# Side-chain changes in a minibinder against a Eubacterium VapC toxin

A helical tyrosine of the target, a VapC family toxin from a Eubacterium type II toxin-antitoxin system, lay against two helices of the starting 91-residue minibinder. Beside it ran a largely hydrophobic surface bordered by acidic residues.

Target sequence: MTILFDANAVLRFILNDNEEMANEVEEILQKETVSLSIEVLAEIVYVLEKVYSVSREDISEGLLYFIKNENIQLTVPDIAETALSTFATKKLDFVDCVLFAYHSNLHYEVFTFDKKLQRLLKNV

Starting binder: MSEQQEELFLAVLIIMFAARAAKKKKKKKKGGGGSSKEDKKEAEELIRRYLAAKSREERNRILREIQSYGYSDAILAFARELAEEFERRRQ

Predicted starting complex, target first:
């Protein structure tokens, strides 16, 4: 059986701001394989940065450890890892970091009007 | 505790306390509270017990103790040290 986590489930667990909900999420993670989509990961990043004021470096480090768990399966794990690492060091929105990850890892040509992303893509 | 479980709970430590540290910085101008420099050794022991705990109930108890003392800066500093040590073990 495949369970898909939404962003709120992950946030309750890693913020540990509701003990009962965090315990429920942990129980699932101890027993089941769960799926995490890149779209949900992007929402988590947005909330941590914009709502909770967590730094890009801490978001990247914490989420990289989180997604390493064997019971968490991402649809595009190599893309997620590269995007999180890029997010820590570049001043790009996370979705742009995902686009860069497709360019870097899978050699996609990325069309964009974003000047920061254009410059990063040139440093291929 | 397995390496995978250690990583999961390290993620919780980093994110949870980074969010709390950011919240404390917004309140810092009221004065006091949140200084944790002399508390580094105590934070280290609590974090190690948290990662070694064998039950969710024990982990929750330790987290409540850490949160009651306001060790966010010390916890973050030590969590980063553990992350560096963890990365060295993987190389």
């Amino acid at each position: 059986m495949t369970i898909l986590f939404d962003a709120n489930a992950v946030l309750r667990f890693i913020l540990n701001d509701n003990e009962e909900m965090a315990n429920e999420v942990e129980e699932i993670l101890q027993k089941e394989t769960v799926s995490l989509s890149i779209e949900v990961l992007a929402e988590i990043v947005y909330v941590l940065e914009k709502v909770y004021s967590v730094s890009r470096e801490d978001i990247s480090e914490g989420l990289l450890y989180f997604i390493k768990n064997e019971n968490i399966q991402l649809t595009v794990p190599d893309i997620a890892e590269t995007a999180l690492s890029t997010f820590a060091t570049k001043k790009l929105d996370f979705v742009d970091c995902v686009l860069f990850a497709y360019h870097s890892n899978l050699h996609y040509e990325v069309f964009t009007f974003d000047k920061k992303l254009q410059r990063l893509l040139k440093n291929v | 505790m397995s390496e995978q479980q250690e990583e999961l709970f390290l993620a919780v430590l980093i994110i949870m306390f980074a969010a709390r540290a950011a919240k404390k910085k917004k309140k810092k101008k009221k004065g006091g509270g949140g200084s944790s420099k002399e508390d580094k050794k105590e934070a280290e022991e609590l974090i190690r017990r948290y990662l070694a705990a064998k039950s969710r109930e024990e982990r929750n108890r330790i987290l409540r103790e850490i949160q009651s003392y306001g060790y966010s800066d010390a916890i973050l500093a030590f969590a980063r040290e553990l992350a560096e040590e963890f990365e060295r073990r993987r190389q």

All structures and changes in binding described here were computed rather than measured. Binder helix 1 covered the hydrophobic surface, helix 3 met target E19, N23 and E26, and helix 4 reached target D58 and Y65. Each trial made one change to the parent, the best design up to that point.

## A22Y

Binder A22, in helix 1, rested against target S53 and was replaced by tyrosine. Against the parent, A22Y likely lost on binding. The tyrosine found no stable partner, and binder L10 lost contact with target Y65. The ring may have been too large to lie against the S53 loop as the methyl group had.

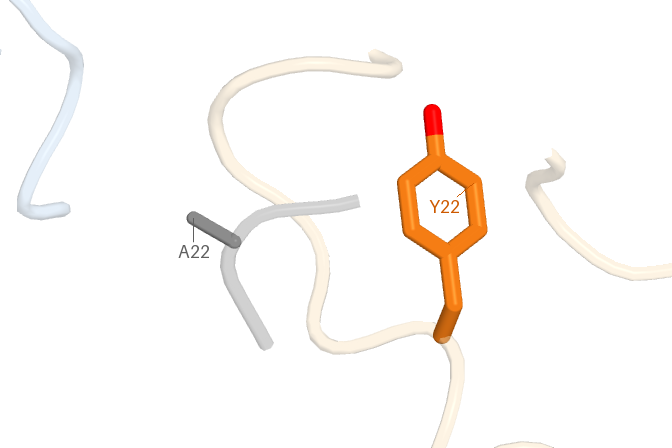
A22Y, with the old binder overlaid on the new pose, the old side chain gray and the new one orange; no target residue (blue in the close-ups) is near enough to be drawn. Here and below, any dashes link polar atoms that lie close in one sampled model; the text follows the consensus of the predictions, so the two can differ.

## R56N

In helix 3, binder R56 lay along target N23 and E26 before its change to asparagine. The variant's predicted affinity was lower than the parent's. N56 only grazed target A22, N23 and E26, suggesting that this acidic edge called for greater reach, a positive charge, or both.

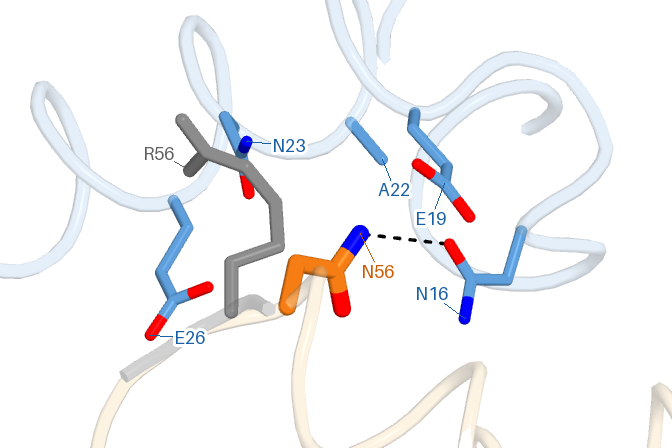
R56N, with the old binder overlaid on the new pose, near target N16, E19, A22, N23 and E26.

## L10Y

Binder L10, a helix 1 residue touching target Y65, became tyrosine. Interaction with the target was predicted to be disfavoured. Y10 still met Y65, so the contacts did not explain the loss.

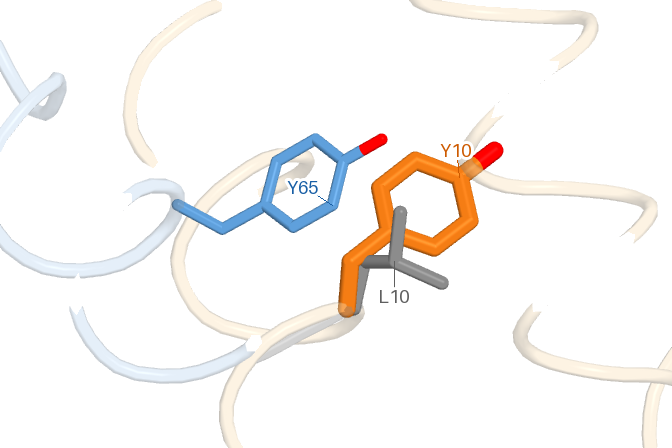
L10Y beside target Y65.

## A11G

The methyl group of binder A11 sat against target G62, Y65 and F66, and the change to glycine removed it. A11G likely won on binding and became the parent. G11 only brushed G62 and Y65. Binder I15 gained target L63, while binder I14 lost target G62 and binder M16 lost target N16. Glycine usually destabilises a helix, but here it may have let helix 1 settle more comfortably against the target.

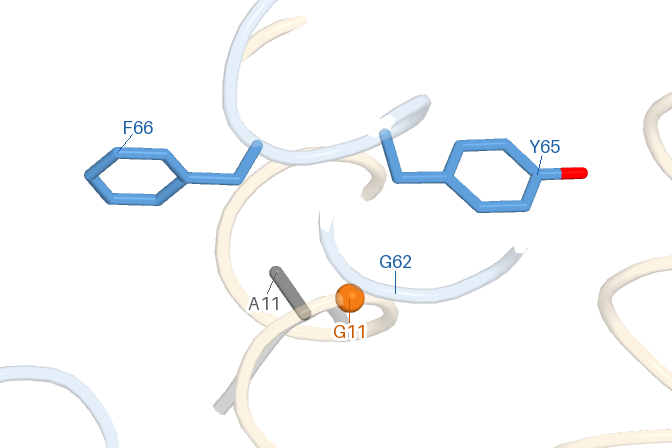
A11G facing target G62, Y65 and F66.

## I15W

Binder I15 occupied a hydrophobic pocket formed by target I14, L48, G62 and L63, and was changed to tryptophan. Modelled affinity fell far below that of the parent. No reliable bound arrangement emerged, probably because the pocket could not accommodate the rigid indole.

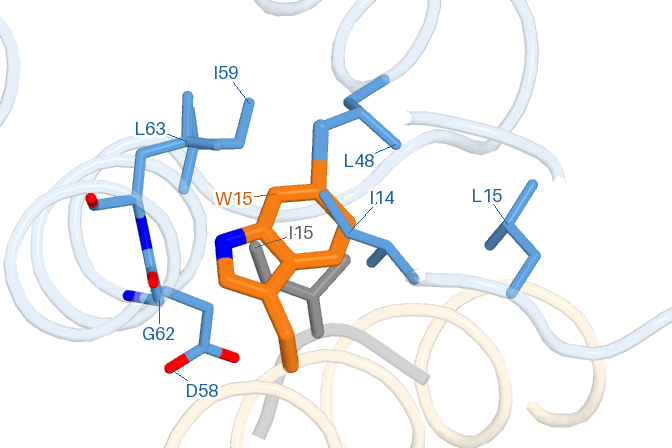
I15W with target I14, L15, L48, D58, I59, G62 and L63.

## A18D

One helical turn further on, binder A18 lay against target D58 and was replaced by aspartate. Interaction was predicted to be strongly disfavoured. The complex could not be modelled with confidence; forcing one carboxylate against another in a tight space was a plausible cause.

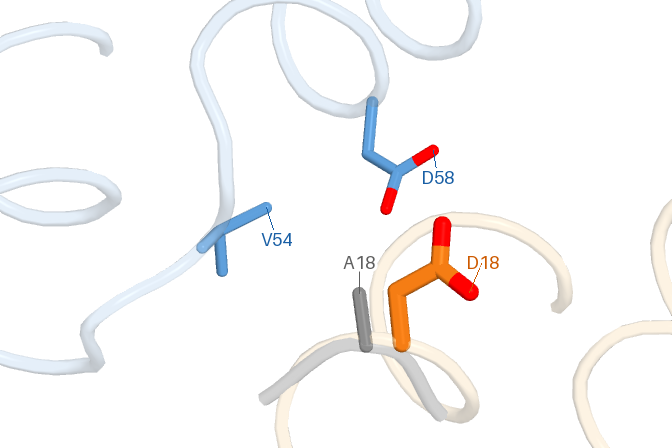
A18D near target V54 and D58.

## F9Q

Binder F9, which contacted target F13 and E26, became glutamine. F9Q likely tied with the parent on binding and was not kept. Q9 made only glancing contact with those residues. Elsewhere, binder A18, A83 and F86 picked up target V54, E61 and Y65, respectively. Either the ring had contributed little or these gains offset its removal.

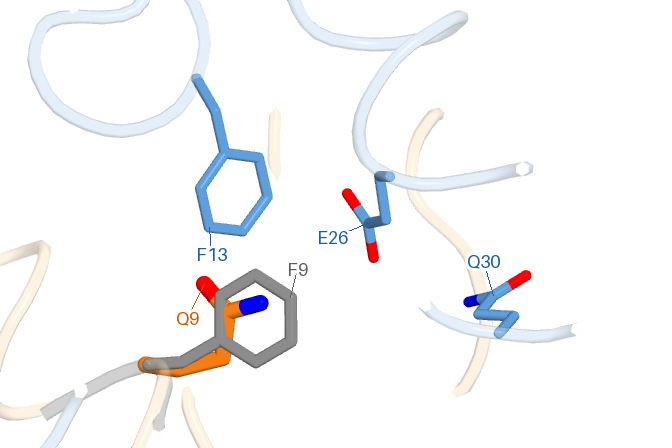
F9Q near target F13, E26 and Q30.

## A19I

Binder A19, in helix 1, sat against target Y52 and was enlarged to isoleucine. The computed affinity was much lower than the parent's. I19 still touched Y52, while binder L10 lost target Y65. The contacts alone did not account for so large a drop, though a β-branched side chain may have crowded a space suited to a methyl group.

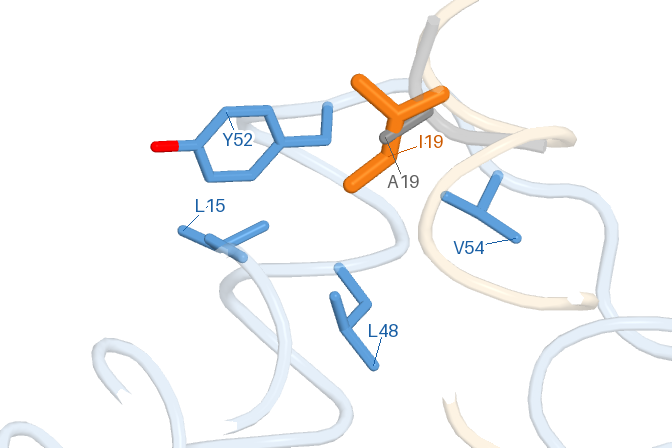
A19I among target L15, L48, Y52 and V54.

## R56K

Binder R56, lying against target N23 and E26, was changed this time to lysine. Interaction was predicted to be essentially unaffected, and the parent stayed. K56 kept both contacts and formed a salt bridge with target E27. Binder Q5 also gained a hydrogen bond to target Q30, and binder A83 touched target E61. Together with R56N, this suggested that a long, basic side chain mattered more than arginine itself.

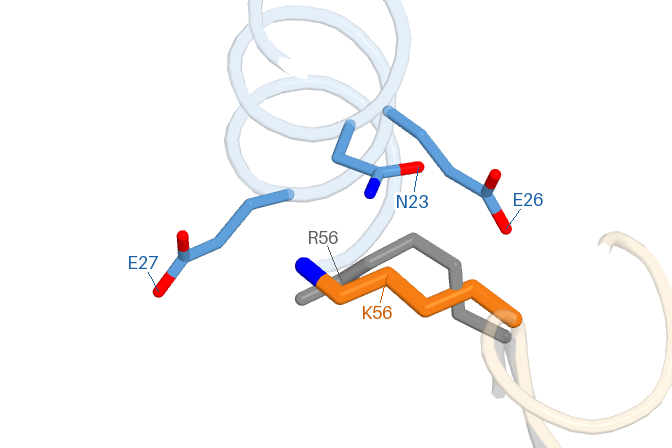
R56K with target N23, E26 and E27.

## L8N

Near the start of helix 1, binder L8 contacted target F13, F66 and N69, and was replaced by asparagine. L8N likely matched the parent on binding and was set aside. N8 lost F13 but stayed against the other two, hydrogen bonding to N69 and the F66 backbone. Binder E7, V12 and I14 gained contacts, whereas binder Q4 lost its hydrogen bond to the target E70 backbone and binder L10 left target Y65. Polar bonds apparently compensated for lost hydrophobic contact.

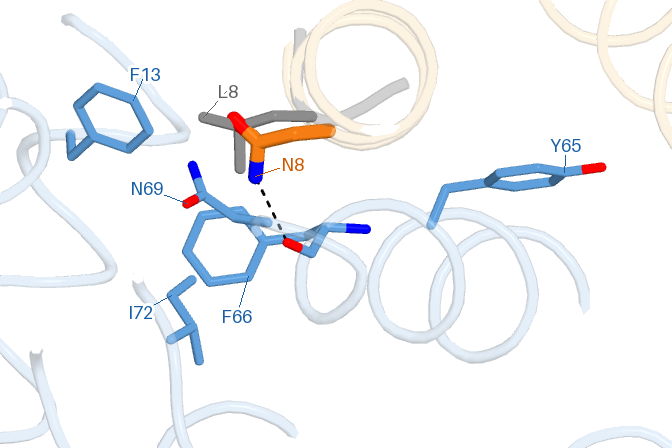
L8N among target F13, Y65, F66, N69 and I72.

## L10F

Binder L10, next to target Y65, became phenylalanine. Its predicted affinity was below the parent's. F10 kept that contact, and binder I14 and F86 gained target G62 and Y65, respectively, so the contacts again offered no explanation. Since tyrosine had also lost, aromatic bulk seemed a likelier cause than the hydroxyl group.

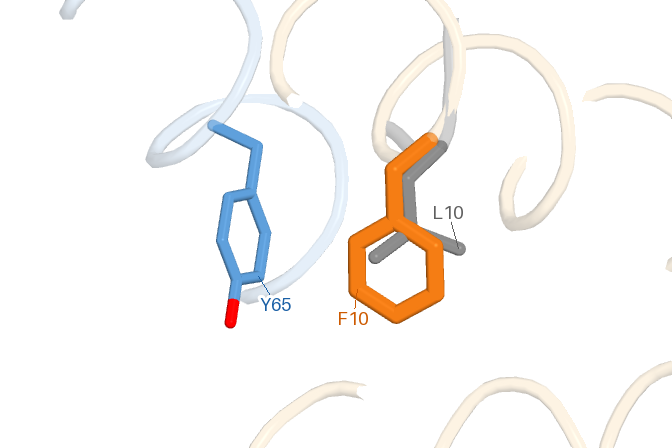
L10F beside target Y65.

## I15M

Binder I15, in the pocket of target I14, L48, G62 and L63, was changed to methionine. Interaction was predicted to be heavily disfavoured. Yet M15 retained these partners and added target I59, and binder Q5 gained a hydrogen bond to target Q30. The contacts did not explain the drop, although a flexible, unbranched chain might have filled the pocket less snugly.

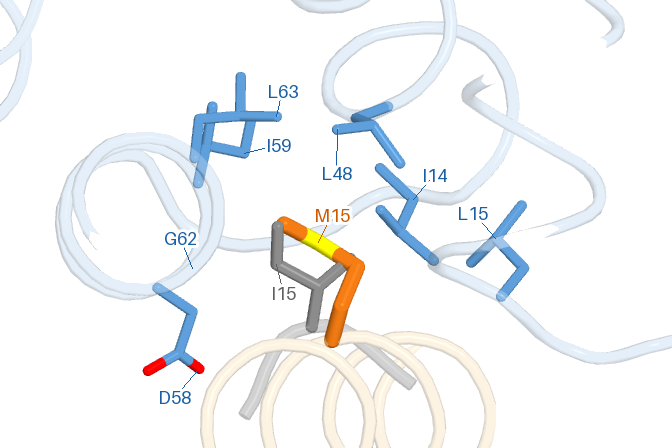
I15M with target I14, L15, L48, D58, I59, G62 and L63.

## L63E

In helix 3, binder L63 touched target N16 and was replaced by glutamate. L63E likely tied on binding, leaving the parent in place. E63 hydrogen bonded to N16, and binder I14 regained target G62. An amide at the rim of the site could apparently accept either kind of neighbour.

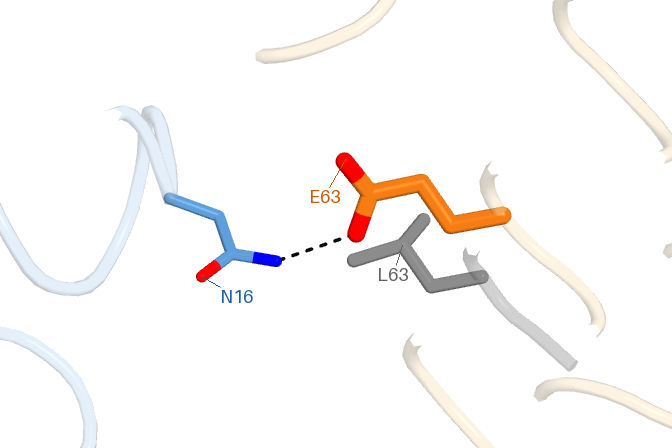
L63E in the binder, beside target N16.

## L8F

Binder L8, set against target F13, F66 and N69, became phenylalanine. The variant's modelled affinity was higher, and L8F/A11G became the parent. F8 kept the same partners, and binder E7, V12 and M16 gained target K68, F66 and N16, respectively. Binder Q4, F9 and L10 lost their respective links to target E70, F13 and Y65. The ring probably fitted the two target phenylalanines better than leucine or asparagine had.

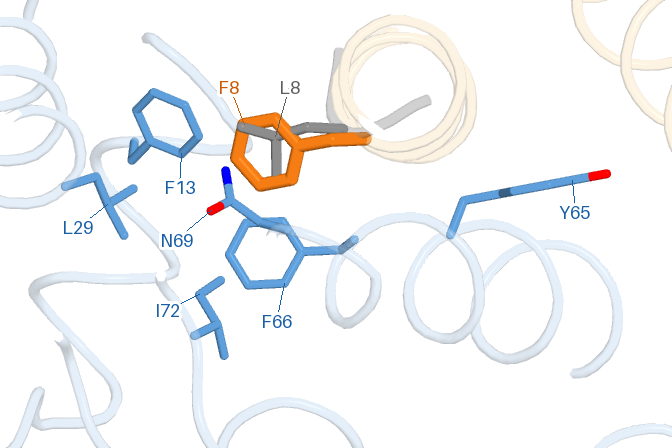
L8F among target F13, L29, Y65, F66, N69 and I72.

## R80K

Binder R80, in helix 4, formed a salt bridge with target D58 and was changed to lysine. Interaction was expected to be about the same, and the change was not adopted. K80 preserved the bridge, suggesting that either cation could serve.

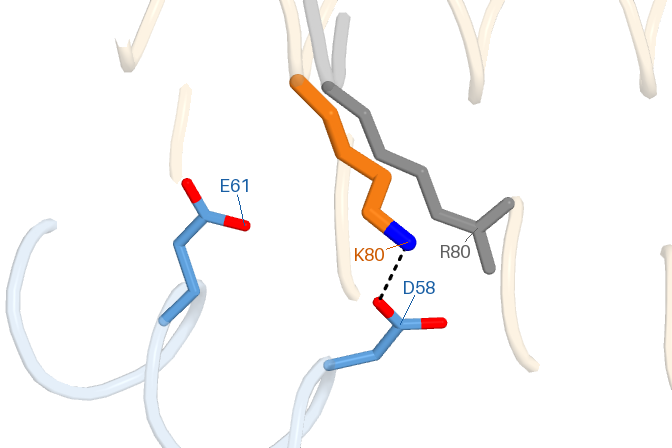
R80K near target D58 and E61.

## F86A

Further along helix 4, binder F86 only skimmed target Y65 and was shortened to alanine. F86A likely drew level with the parent on binding and was not retained. A86 had no persistent contact. Among scattered shifts, binder N60 gained a hydrogen bond to target N16, and binder E84 approached the like-charged target E61. The ring seemed to have added little to the interface.

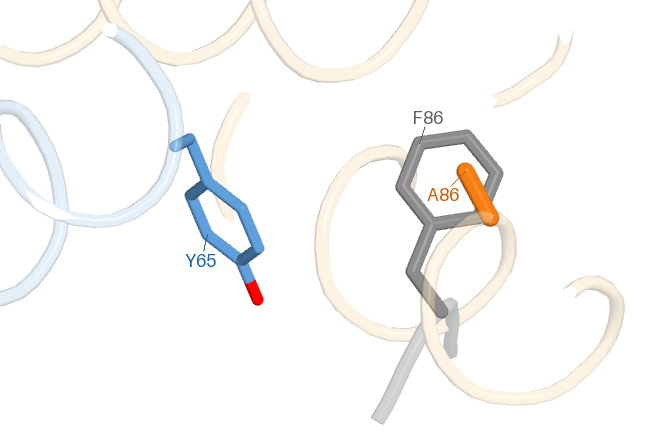
F86A near target Y65.

## I15L

Binder I15, still against target I14, L48, G62 and L63, was replaced by its isomer leucine. Predicted affinity was about the same, so isoleucine remained. L15 exchanged target L48 for I59 and kept the other partners. Set beside the tryptophan and methionine results on the earlier parent, this pointed to a pocket suited to compact, branched aliphatic groups.

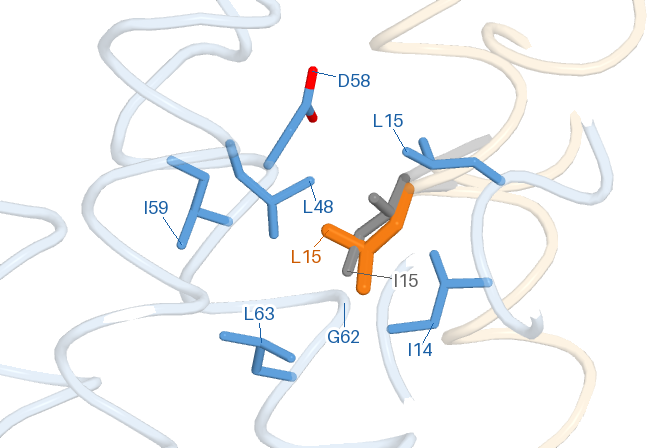
I15L with target I14, L15, L48, D58, I59, G62 and L63.

## R64M

Binder R64, in helix 3, formed a salt bridge with target E19 and became methionine. Interaction was predicted to be largely unaffected, and the parent stood. M64 made no lasting contact. Binder R56 and N60 gained hydrogen bonds to target N16, while N60 lost its bond to target N23. The bridge appeared dispensable, perhaps because its polar neighbours could rearrange.

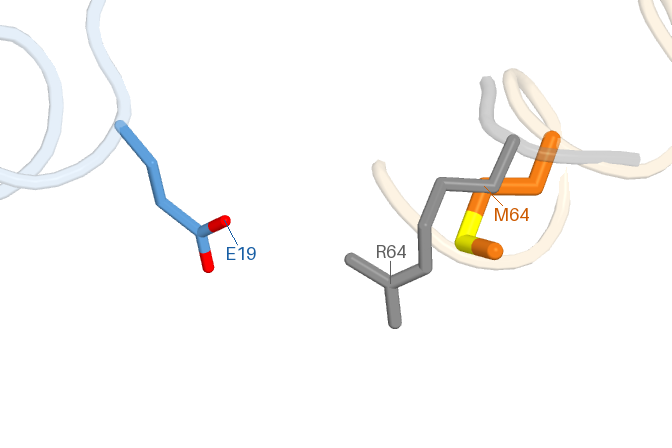
R64M near target E19.

## The L8F/A11G design and the preferences of the site

The best design was L8F/A11G, with a confidently modelled interface and predicted binding far better than that of the starting binder.

Final binder: MSEQQEEFFLGVLIIMFAARAAKKKKKKKKGGGGSSKEDKKEAEELIRRYLAAKSREERNRILREIQSYGYSDAILAFARELAEEFERRRQ

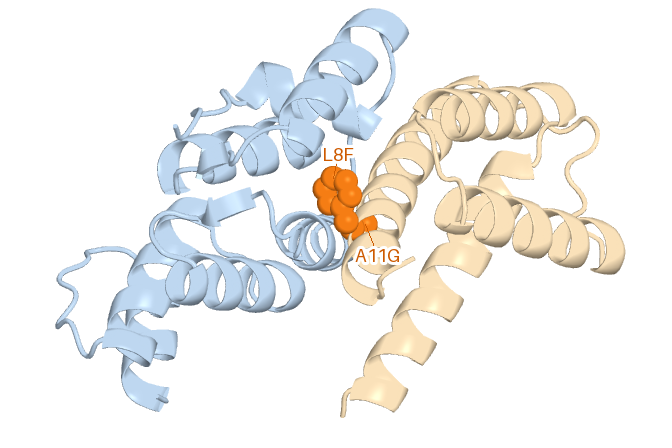
The final complex, with the target pale blue, the binder pale orange and the changed positions, L8F and A11G, as orange spheres.

The predictions favoured a close fit along binder helix 1: phenylalanine at position 8 against target F13 and F66, glycine at 11 opposite target G62 and Y65, and isoleucine or leucine at 15 in the hydrophobic pocket. Alanine was preferred to the single larger alternative tried at each of binder positions 18, 19 and 22, facing target D58, Y52 and S53.

Around this core, they favoured a long, basic side chain at binder position 56 near target E26, and accepted arginine or lysine at 80 beside target D58. Binder positions 9, 63, 64 and 86 tolerated the changes tried. The choices to avoid, on these predictions, were tryptophan or methionine at binder position 15, aspartate at 18 and isoleucine at 19, followed by aromatic rings at 10 or 22 and asparagine at 56.